# Antibody swaps against a clan AA aspartic protease

The target is a clan AA aspartic protease, or possibly one domain of it, from unclassified Deltaproteobacteria. The binder is an antibody Fv, numbered sequentially along each chain.

Target: MVEMDGYVDRSTLTPFVRLKLISAMDEEIELSAIIDTGYNGEVILSENKIQEMGLEFLGTIDTELADGKIVELDLFRGRIKWFGRIQEVAVGASRSEDTLLGTLLLADCELDINFKDGWAKIEQLVSKT

Starting Fv: VH: EVKLVESGGGLVQPGGSLRLSCATSGFTSKSYVEAWVRQPPGKALEWLAFILSVGRLTTTDYSASVKGRFTISRDNSQSILYLQMNTLRAEDSATYYCARRDLFGPLLEYWGQGTLVTVSA VL: QVLMTQTPLSLPVSLGDQASISCRSSQSLQNRLGNNMLEWYLQKPGQSPKLLIYKVSNRFSGVPDRFSGSGSGTDFTLKISRVEAEDLGVYYCFQSLHRPYTFGGGTKLEIK

A model of the two together, with the target as the first chain:
């Protein structure tokens, strides 16, 4: 699998993809994730969802807000199904109920968003090296 | 092949400075912990400092014994981990090891062979 | 800081004996998920340390099944069911829950 389809909520102009996560109890959970090119990590989940999923705390890391301020971000061990494979990812904790998908997870992908027509597409770029 | 190689140890006077290097060849994960651990001759291992990294997100932490005197850092383009040691004391004399553990995937852990630092007048 | 106390400090054995090494922590090593963040390392003479056991009882890759770990909270044990010559060296417990992380004082496994 080399392609995932998403959508744009045209009322908010917010691009989404359905993200499949796996709890520490091996339960599958599917959430709408905002495709957020301003987040340089992998995934953000709400604190409540992290607690519900029983995710393991990894540590606290510094991140930079758009205005240059440095803030702390608590990181947890998560698992996602990503292009047909289960992989471990770092999950940042947020007080918001929004789920975010960040640029580290997109590093080997091409992202196409059509805000006018309301679609998004993430294509995994397979290395031929 | 993955490999850790420390260098930069030697003899230094009290109050002096030294920078240790750890070449971290062959690692491809962007999510890891790299650490410095020391061992005085005939004594137990002592954890000193680490870098936790997830892509461009990083944090560092230190044991109380070296905080403010030692600085851990990494040159990602050359894949070299550093330990800058300032205001050295006789009790800092030890073999210094670097170690790496990737955060994700199968558990893999690697240690270097160590580099000796001797602080004496 | 969490104090890690190992006993005995020296453990003389004959080859083929069972060996048992104790590690006690000054604080619980159990995290909020119920995992105990306790590891065991072996340092053979002239070598760097090598990971043997993580999260109390999980053997690291390539570690023989004669090594086993047990315990919870503040009390932990490493057992070697039949000591071989390659098992000789200094064993360290290590906690990775409370910063700063700390090693035990070591237990030297040596031939009688």
């Amino acid at each position: 699998m080399v392609e995932m389809d998403g959508y744009v909520d045209r009322s908010t102009l917010t691009p989404f993809v359905r993200l499949k996560l796996i709890s520490a109890m091996d339960e599958e959970i599917e959430l709408s994730a905002i495709i957020d090119t301003g987040y340089n990590g992998e995934v953000i989940l709400s604190e409540n969802k992290i607690q519900e999923m029983g995710l393991e705390f990894l540590g606290t890391i510094d991140t930079e807000l758009a205005d240059g301020k440095i803030v702390e971000l608590d990181l947890f061990r998560g698992r996602i199904k990503w292009f047909g494979r289960i992989q471990e990812v770092a999950v940042g904790a947020s007080r918001s109920e929004d789920t975010l998908l960040g640029t580290l997870l997109l590093a080997d992908c091409e992202l196409d968003i059509n805000f006018k027509d309301g679609w998004a597409k993430i294509e995994q770029l397979v290395s031929k090296t | 092949e993955v490999k850790l190689v420390e260098s930069g140890g030697g003899l230094v006077q009290p109050g002096g400075s030294l920078r240790l290097s750890c070449a971290t060849s062959g690692f491809t994960s962007k999510s890891y912990v790299e650490a410095w651990v020391r061992q005085p001759p005939g004594k137990a291992l002592e954890w000193l400092a680490f870098i936790l990294s997830v892509g461009r997100l990083t944090t560092t932490d230190y044991s109380a014994s070296v905080k403010g005197r030692f600085t851990i850092s990494r040159d990602n383009s050359q894949s070299i981990l550093y330990l800058q040691m300032n205001t050295l004391r006789a009790e800092d004399s030890a073999t210094y090891y670097c170690a790496r553990r990737d955060l994700f995937g199968p558990l893999l852990e690697y240690w270097g062979q160590g580099t000796l630092v001797t602080v004496s007048a | 800081q969490v104090l890690m106390t190992q006993t005995p400090l020296s453990l003389p054995v004959s080859l083929g004996d069972q060996a048992s090494i104790s590690c006690r922590s000054s604080q619980s090593l159990q995290n909020r998920l119920g995992n105990n963040m306790l590891e065991w390392y072996l340092q053979k003479p002239g070598q760097s340390p090598k990971l043997l056991i993580y999260k109390v009882s999980n053997r690291f890759s390539g570690v023989p099944d004669r090594f086993s770990g047990s315990g919870s909270g503040t009390d932990f044990t490493l057992k070697i069911s039949r000591v071989e010559a390659e098992d000789l060296g200094v064993y360290y417990c290590f906690q990775s829950l409370h910063r700063p992380y700390t090693f035990g004082g070591g237990t030297k496994l040596e031939i009688k």

The site centers on the target's Leu55 to Thr63, running from loop into strand, and on neighboring strands carrying Arg77 and Glu88 to Ala90. All complexes here are modeled, so structures and binding outcomes are predictions rather than measurements. Each candidate is built from and compared with the template, the best design so far.

## Light-chain Asn35Gln

The short version for Asn35Gln: much better predicted binding. In CDR-L1, Asn35 has no lasting contact, whereas Gln35 hydrogen-bonds to the backbone of target Leu55 and Phe57 and lies against Glu56 and Phe57. The extra methylene probably brings the amide within reach. The pose shifts, and new contacts include a salt bridge from light-chain Arg32 to target Glu47. This candidate becomes the template.

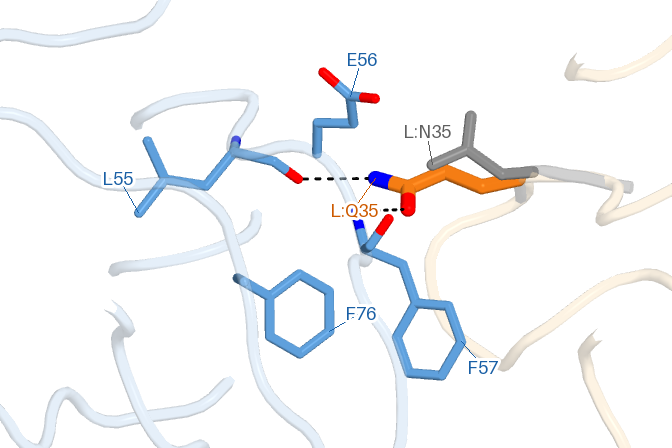
Light-chain Asn35Gln by target Leu55, Glu56, Phe57 and Phe76, with the old binder overlaid on the new pose (old side chain gray, new orange, target blue). Each close-up shows one of several predicted models, with close polar atoms joined by dashes; the description keeps to bonds found in a majority of the models.

## Heavy-chain Val54Pro + Thr58Arg

With these CDR-H2 swaps in place, the binder is predicted to bind much worse. Val54 rests on target Ala90 and Thr58 grazes Ile61, but the candidate cannot be placed reliably. Proline may distort the loop or arginine may crowd it. Neither is kept.

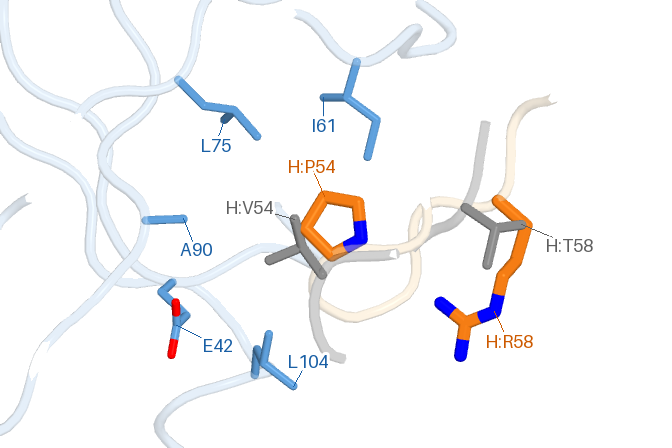
Heavy-chain Val54Pro + Thr58Arg, overlaid on the template's pose, near target Ile61, Leu75 and Ala90.

## Heavy-chain Leu57Gly

Predicted binding strength for Leu57Gly seems far lower than for the template. This CDR-H2 leucine sits against target Asn40 and Gly41, and without it no dependable pose emerges. Glycine removes the side chain and frees the backbone, which may unsettle the loop. Leu57 stays.

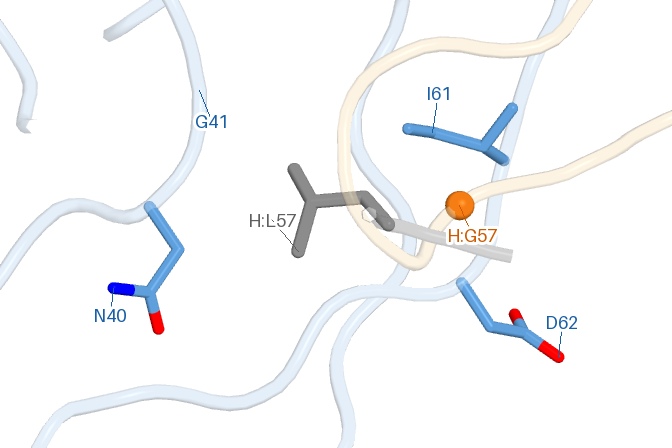
Heavy-chain Leu57Gly near target Asn40, Gly41, Ile61 and Asp62.

## Heavy-chain Leu57Gly + light-chain Tyr101Arg

For this pair, the model expects binding to fall sharply. Besides removing heavy-chain Leu57, it replaces a CDR-L3 tyrosine that brushes target Gly59 and Thr60. The pose is again uncertain. Since Leu57Gly does this alone, the arginine evidently offers no rescue, and the template stands.

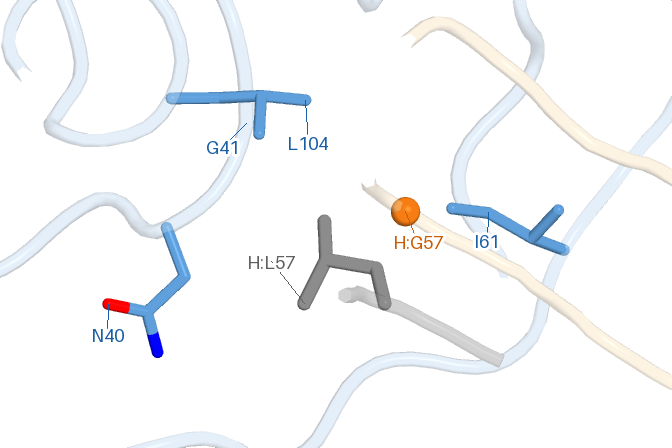
Heavy-chain Leu57Gly near target Asn40, Gly41, Ile61 and Leu104.

## Light-chain Arg32His + Met37Trp

Upon these CDR-L1 swaps, the complex is predicted to form far less readily. Arg32 forms a salt bridge with target Glu47, despite the like charge of target Arg95 nearby; His32 only skims Asp74 and Phe76. Trp37 meets target Phe57 as Met37 does. Either the lost charge pair or tryptophan's bulk could be responsible, and both swaps are dropped.

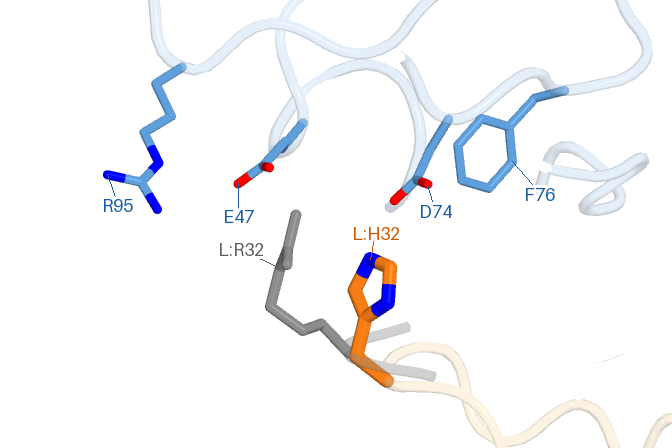
Light-chain Arg32His near target Glu47, Asp74, Phe76 and Arg95.

## Heavy-chain Leu103Tyr + Gly105Asn + light-chain Arg32Lys

These three swaps together: a much worse binder, by prediction. In CDR-H3, Tyr103 retains leucine's contact with target Leu58 and adds Leu75, while Asn105, like glycine, hardly reaches Arg77. Light-chain Lys32 preserves the salt bridge to target Glu47. The contacts do not explain the drop, and the template is unchanged.

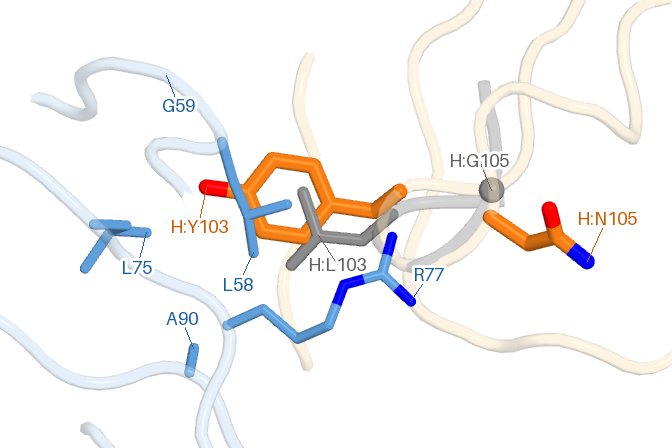
Heavy-chain Leu103Tyr + Gly105Asn near target Leu58, Leu75 and Arg77.

## Light-chain Gln35Tyr

The short version for Gln35Tyr: worse predicted binding. Tyrosine keeps the hydrogen bond to target Leu55 and covers Glu56, Phe57 and now Phe76, but gives up the bond to the Phe57 backbone. Light-chain Leu97 also leaves Phe57. An amide, with separate donor and acceptor groups, seems to suit this backbone better than a ring. Gln35 stays.

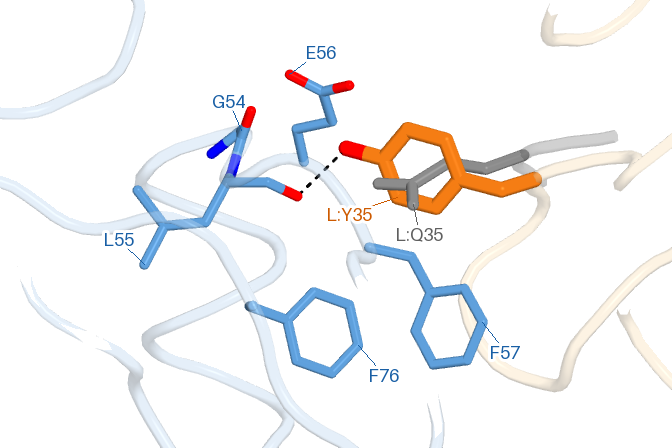
Light-chain Gln35Tyr near target Leu55, Glu56, Phe57 and Phe76.

## Heavy-chain Leu52Met + Phe104Ser + light-chain Gln35Lys

With these swaps in place, the binder is predicted to bind worse. In CDR-H3, Phe104 lies among target Leu58, Arg77, Glu88, Val89 and Ala90, with a backbone hydrogen bond to Arg77; Ser104 meets only Glu56. Light-chain Lys35 holds none of glutamine's contacts. In the shifted pose, CDR-H2 Met52 touches target Leu58 and Leu75 instead of Ile61. Losing the ring and the amide probably outweighs the new contacts, and the candidate is set aside.

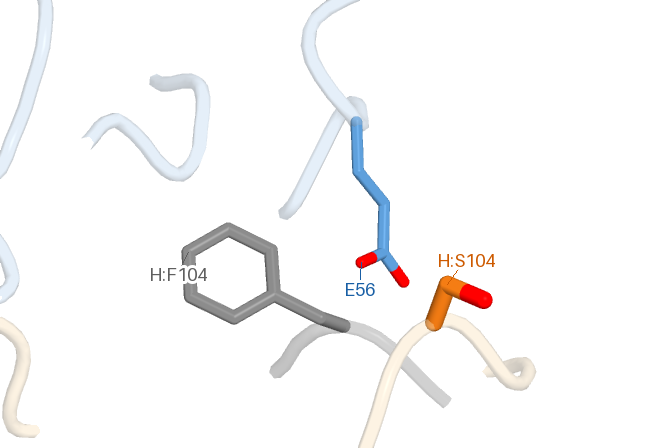
Heavy-chain Phe104Ser by target Glu56, with the old binder overlaid on the new pose.

## Light-chain Lys55Ser + Arg99Ile

Predicted binding strength for this pair seems far below the template's. Lys55 in CDR-L2 forms a salt bridge with target Glu56, and Arg99 in CDR-L3 pairs with Asp62 and Glu72. Neither neutral replacement keeps a stable contact. These acidic residues appear to favor positive partners, though the swaps cannot be weighed separately. Both original residues stay.

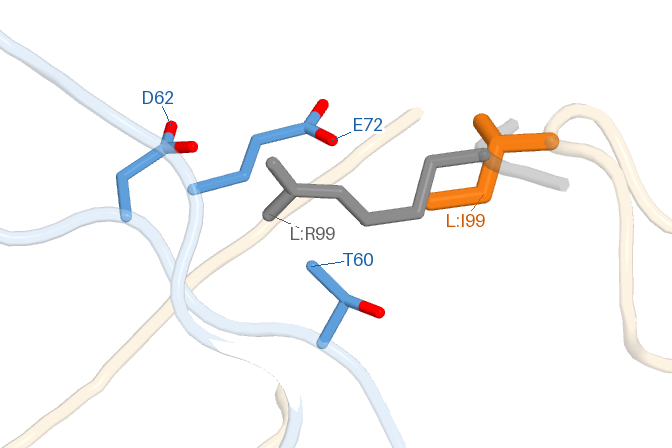
Light-chain Arg99Ile near target Thr60, Asp62 and Glu72.

## Heavy-chain Gly55Lys + Phe104Ile + Gly105Leu

For this trio, the model expects binding to fall. Where CDR-H2 Gly55 just grazes target Leu104, lysine gains a salt bridge to Glu42 and a hydrogen bond to the Glu88 backbone. Leu105 settles against target Arg77, but Ile104 retains almost none of phenylalanine's contacts. Light-chain Gln35 also loses its bond to target Phe57. The losses seem to outweigh the gains, and nothing carries forward.

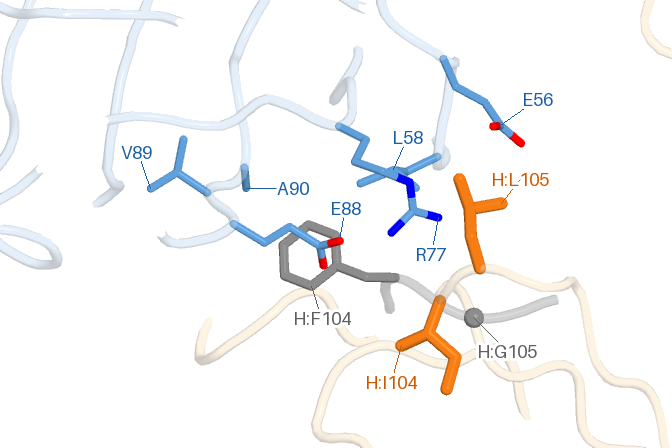
Heavy-chain Phe104Ile + Gly105Leu near target Leu58, Arg77, Glu88, Val89 and Ala90.

## Heavy-chain Leu52Asn + light-chain Leu33Tyr

Upon these swaps, the complex is predicted to form far less readily. Heavy-chain Asn52 keeps target Ile61 and adds a hydrogen bond to the Asp62 backbone. In CDR-L1, Tyr33 keeps target Phe76, trades Gln51 for Phe57 and bonds to Asp74. However, the pose shifts, breaking backbone bonds from heavy-chain Thr59 to target Asp62 and light-chain Gln35 to target Leu55. That disruption may be the cost, and the template stands.

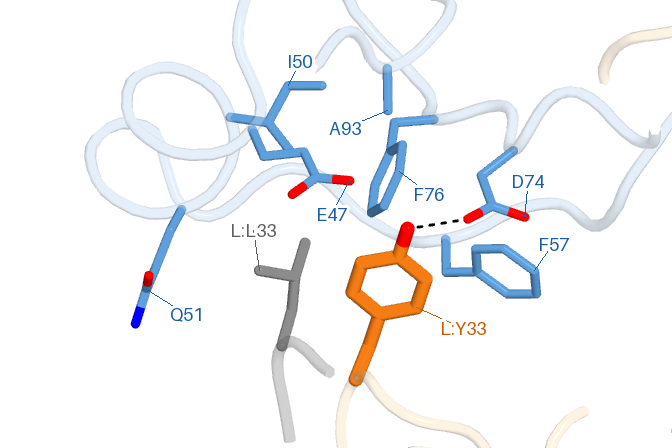
Light-chain Leu33Tyr near target Gln51, Phe57, Asp74 and Phe76.

## Heavy-chain Leu52Met + light-chain Asn31His

This pair: a better binder, by prediction. Heavy-chain Met52 meets target Ile61 as leucine does. In CDR-L1, Asn31 only brushes target Phe57 and Phe76, whereas His31 nestles against both and hydrogen-bonds to Asp74. A polar ring plausibly suits this aromatic and acidic patch, although neither swap is tested alone. Both enter the template.

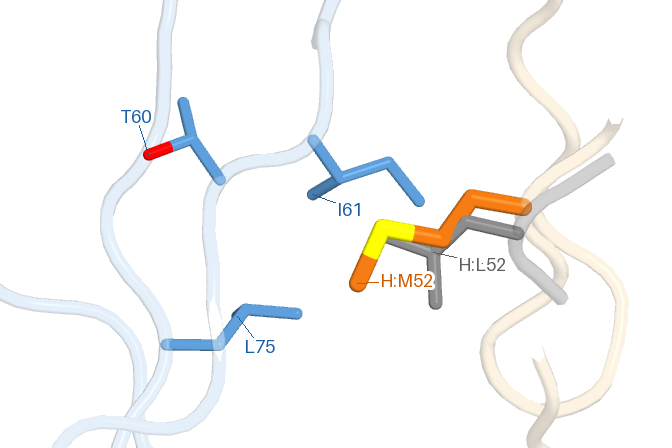
Heavy-chain Leu52Met near target Thr60, Ile61 and Leu75.

## Heavy-chain Leu57Gln + Thr58Val + Leu107Gly

The short version for this trio: better predicted binding. Leu57 now touches target Asn40 and Ile61; Gln57 keeps Ile61 and hydrogen-bonds to Thr63. Positions 58 and 107 (in CDR-H3) have no persistent contact before or after, while heavy-chain Val54 gains target Leu75. The new bond may help, but so may indirect effects on the loops. All three swaps carry forward.

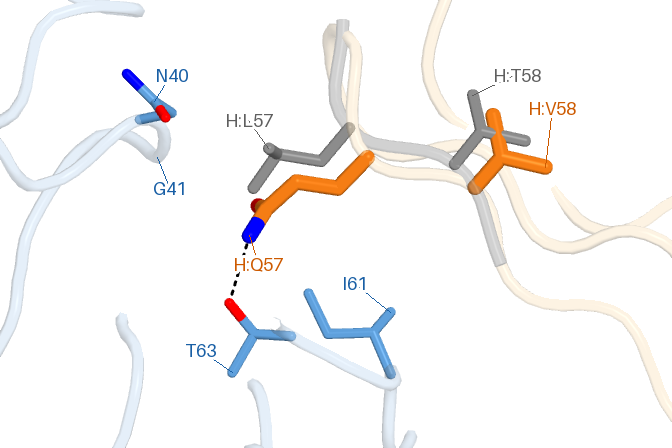
Heavy-chain Leu57Gln + Thr58Val near target Asn40, Gly41, Ile61 and Thr63.

## Heavy-chain Gln57Asn + Leu103Trp

With these swaps in place, the binder is expected to bind about the same. Asn57 keeps target Ile61 and bonds to the Asp62 backbone instead of Thr63. Trp103 extends leucine's contact from target Leu58 to Gly59 and Leu75, while heavy-chain Phe104 loses Ala90. The swaps may each be tolerated or may offset each other. The template is retained.

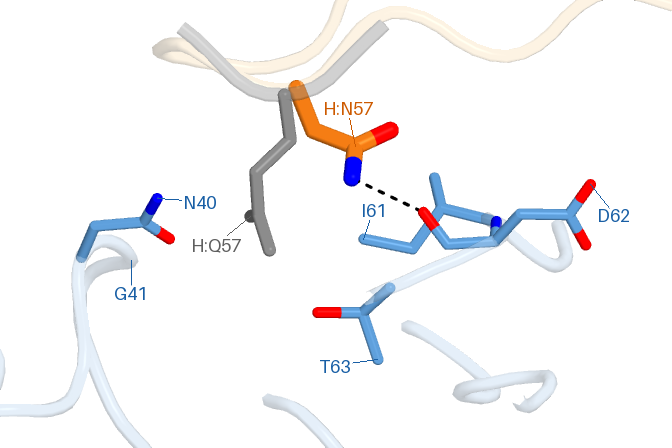
Heavy-chain Gln57Asn near target Ile61, Asp62 and Thr63.

## Heavy-chain Thr59Asp + Phe104Ile

Predicted binding strength for this pair seems far lower than for the template. In CDR-H2, Asp59 keeps threonine's hydrogen bond to the target Asp62 backbone but puts a negative charge beside that acid. Ile104 holds the backbone bond to target Arg77 and touches Glu88, yet loses Leu58, Val89 and Ala90. Repulsion and poorer packing could both contribute, and neither swap is kept.

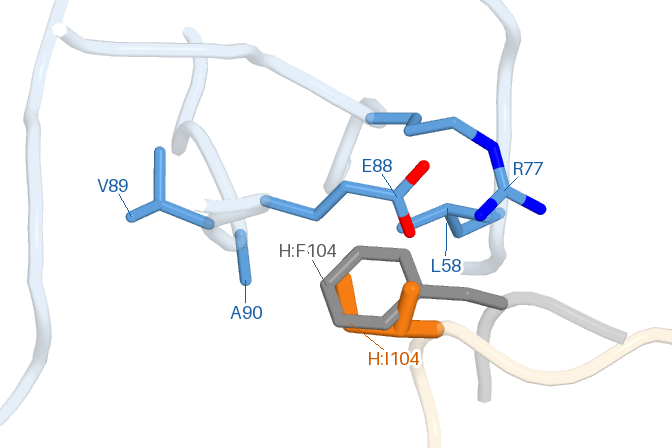
Heavy-chain Phe104Ile near target Leu58, Arg77, Glu88, Val89 and Ala90.

## Heavy-chain Phe104Arg

For Phe104Arg, the model expects binding to fall steeply. Arginine forms salt bridges with target Glu42 and Glu88 and keeps the backbone bond to Arg77, but abandons Leu58, Val89 and Ala90. This lone swap suggests that the ring's nonpolar contact is worth more here than charge pairing, consistent with the serine and isoleucine candidates. Phe104 stays.

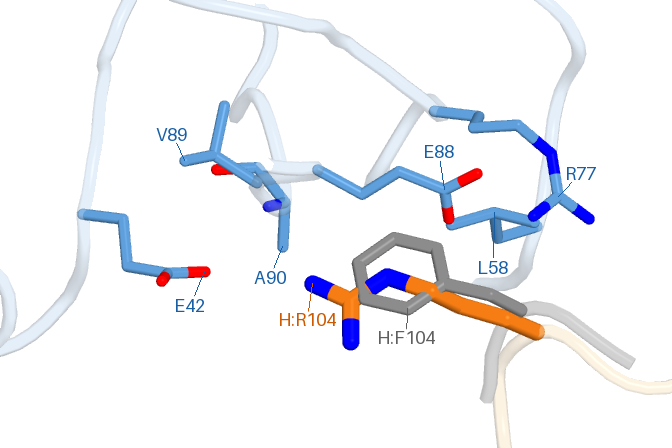
Heavy-chain Phe104Arg near target Glu42, Leu58, Arg77, Glu88, Val89 and Ala90.

## Heavy-chain Leu103Val + light-chain Met37Leu

Upon these swaps, the complex is predicted to form less readily. Heavy-chain Val103 still meets target Leu58, and light-chain Leu37 still meets target Phe57. Elsewhere in the light chain, Leu97 leaves Phe57 and Arg99 trades its salt bridge with target Glu72 for a bond to the Thr60 backbone. The shorter side chains may subtly alter the fit, and the template stands.

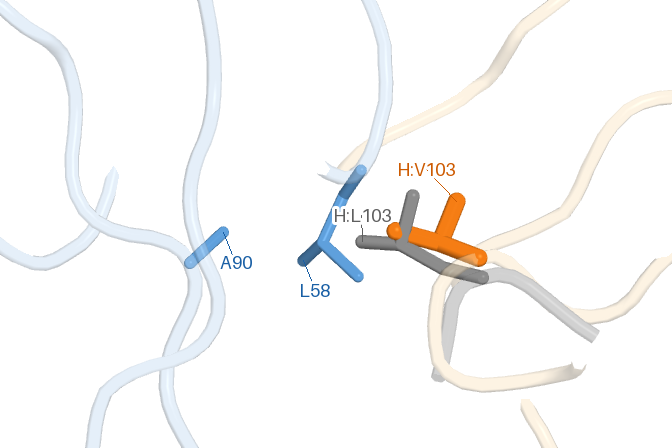
Heavy-chain Leu103Val near target Leu58 and Ala90.

## The resulting design

The best design carries heavy-chain Leu52Met + Leu57Gln + Thr58Val + Leu107Gly and light-chain Asn31His + Asn35Gln. It is predicted to bind far better than the start, with a confidently modeled interface.

Final Fv: VH: EVKLVESGGGLVQPGGSLRLSCATSGFTSKSYVEAWVRQPPGKALEWLAFIMSVGRQVTTDYSASVKGRFTISRDNSQSILYLQMNTLRAEDSATYYCARRDLFGPGLEYWGQGTLVTVSA VL: QVLMTQTPLSLPVSLGDQASISCRSSQSLQHRLGQNMLEWYLQKPGQSPKLLIYKVSNRFSGVPDRFSGSGSGTDFTLKISRVEAEDLGVYYCFQSLHRPYTFGGGTKLEIK

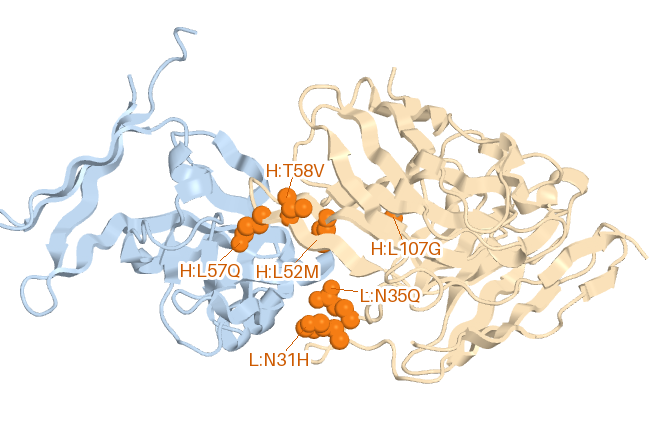
The whole final complex, target pale blue and binder pale orange, with side chains that differ from the start as orange spheres.

## What the target wants

The predictions most clearly favor glutamine at light-chain 35, bonding to the backbone of target Leu55 and Phe57, and phenylalanine at heavy-chain 104, covering target Leu58, Val89 and Ala90. Single swaps support both.

Combined swaps suggest the rest. Target Phe57 and Phe76 suit light-chain His31, which also bonds to Asp74, alongside nonpolar Leu33 and Met37. The target's acids favor positive light-chain partners: Arg32 for Glu47 and Asp74, Lys55 for Glu56, and Arg99 for Asp62 and Glu72. Along target Ile61 to Thr63, the favored heavy-chain arrangement is nonpolar Met52, an amide at 57 and uncharged Thr59.

The predictions argue against glycine at heavy-chain 57, trading the ring at heavy-chain 104 for a charged or smaller side chain, and probably an acid beside target Asp62. New hydrogen bonds and salt bridges seem to be a poor bargain when they displace the existing backbone bonds or nonpolar packing.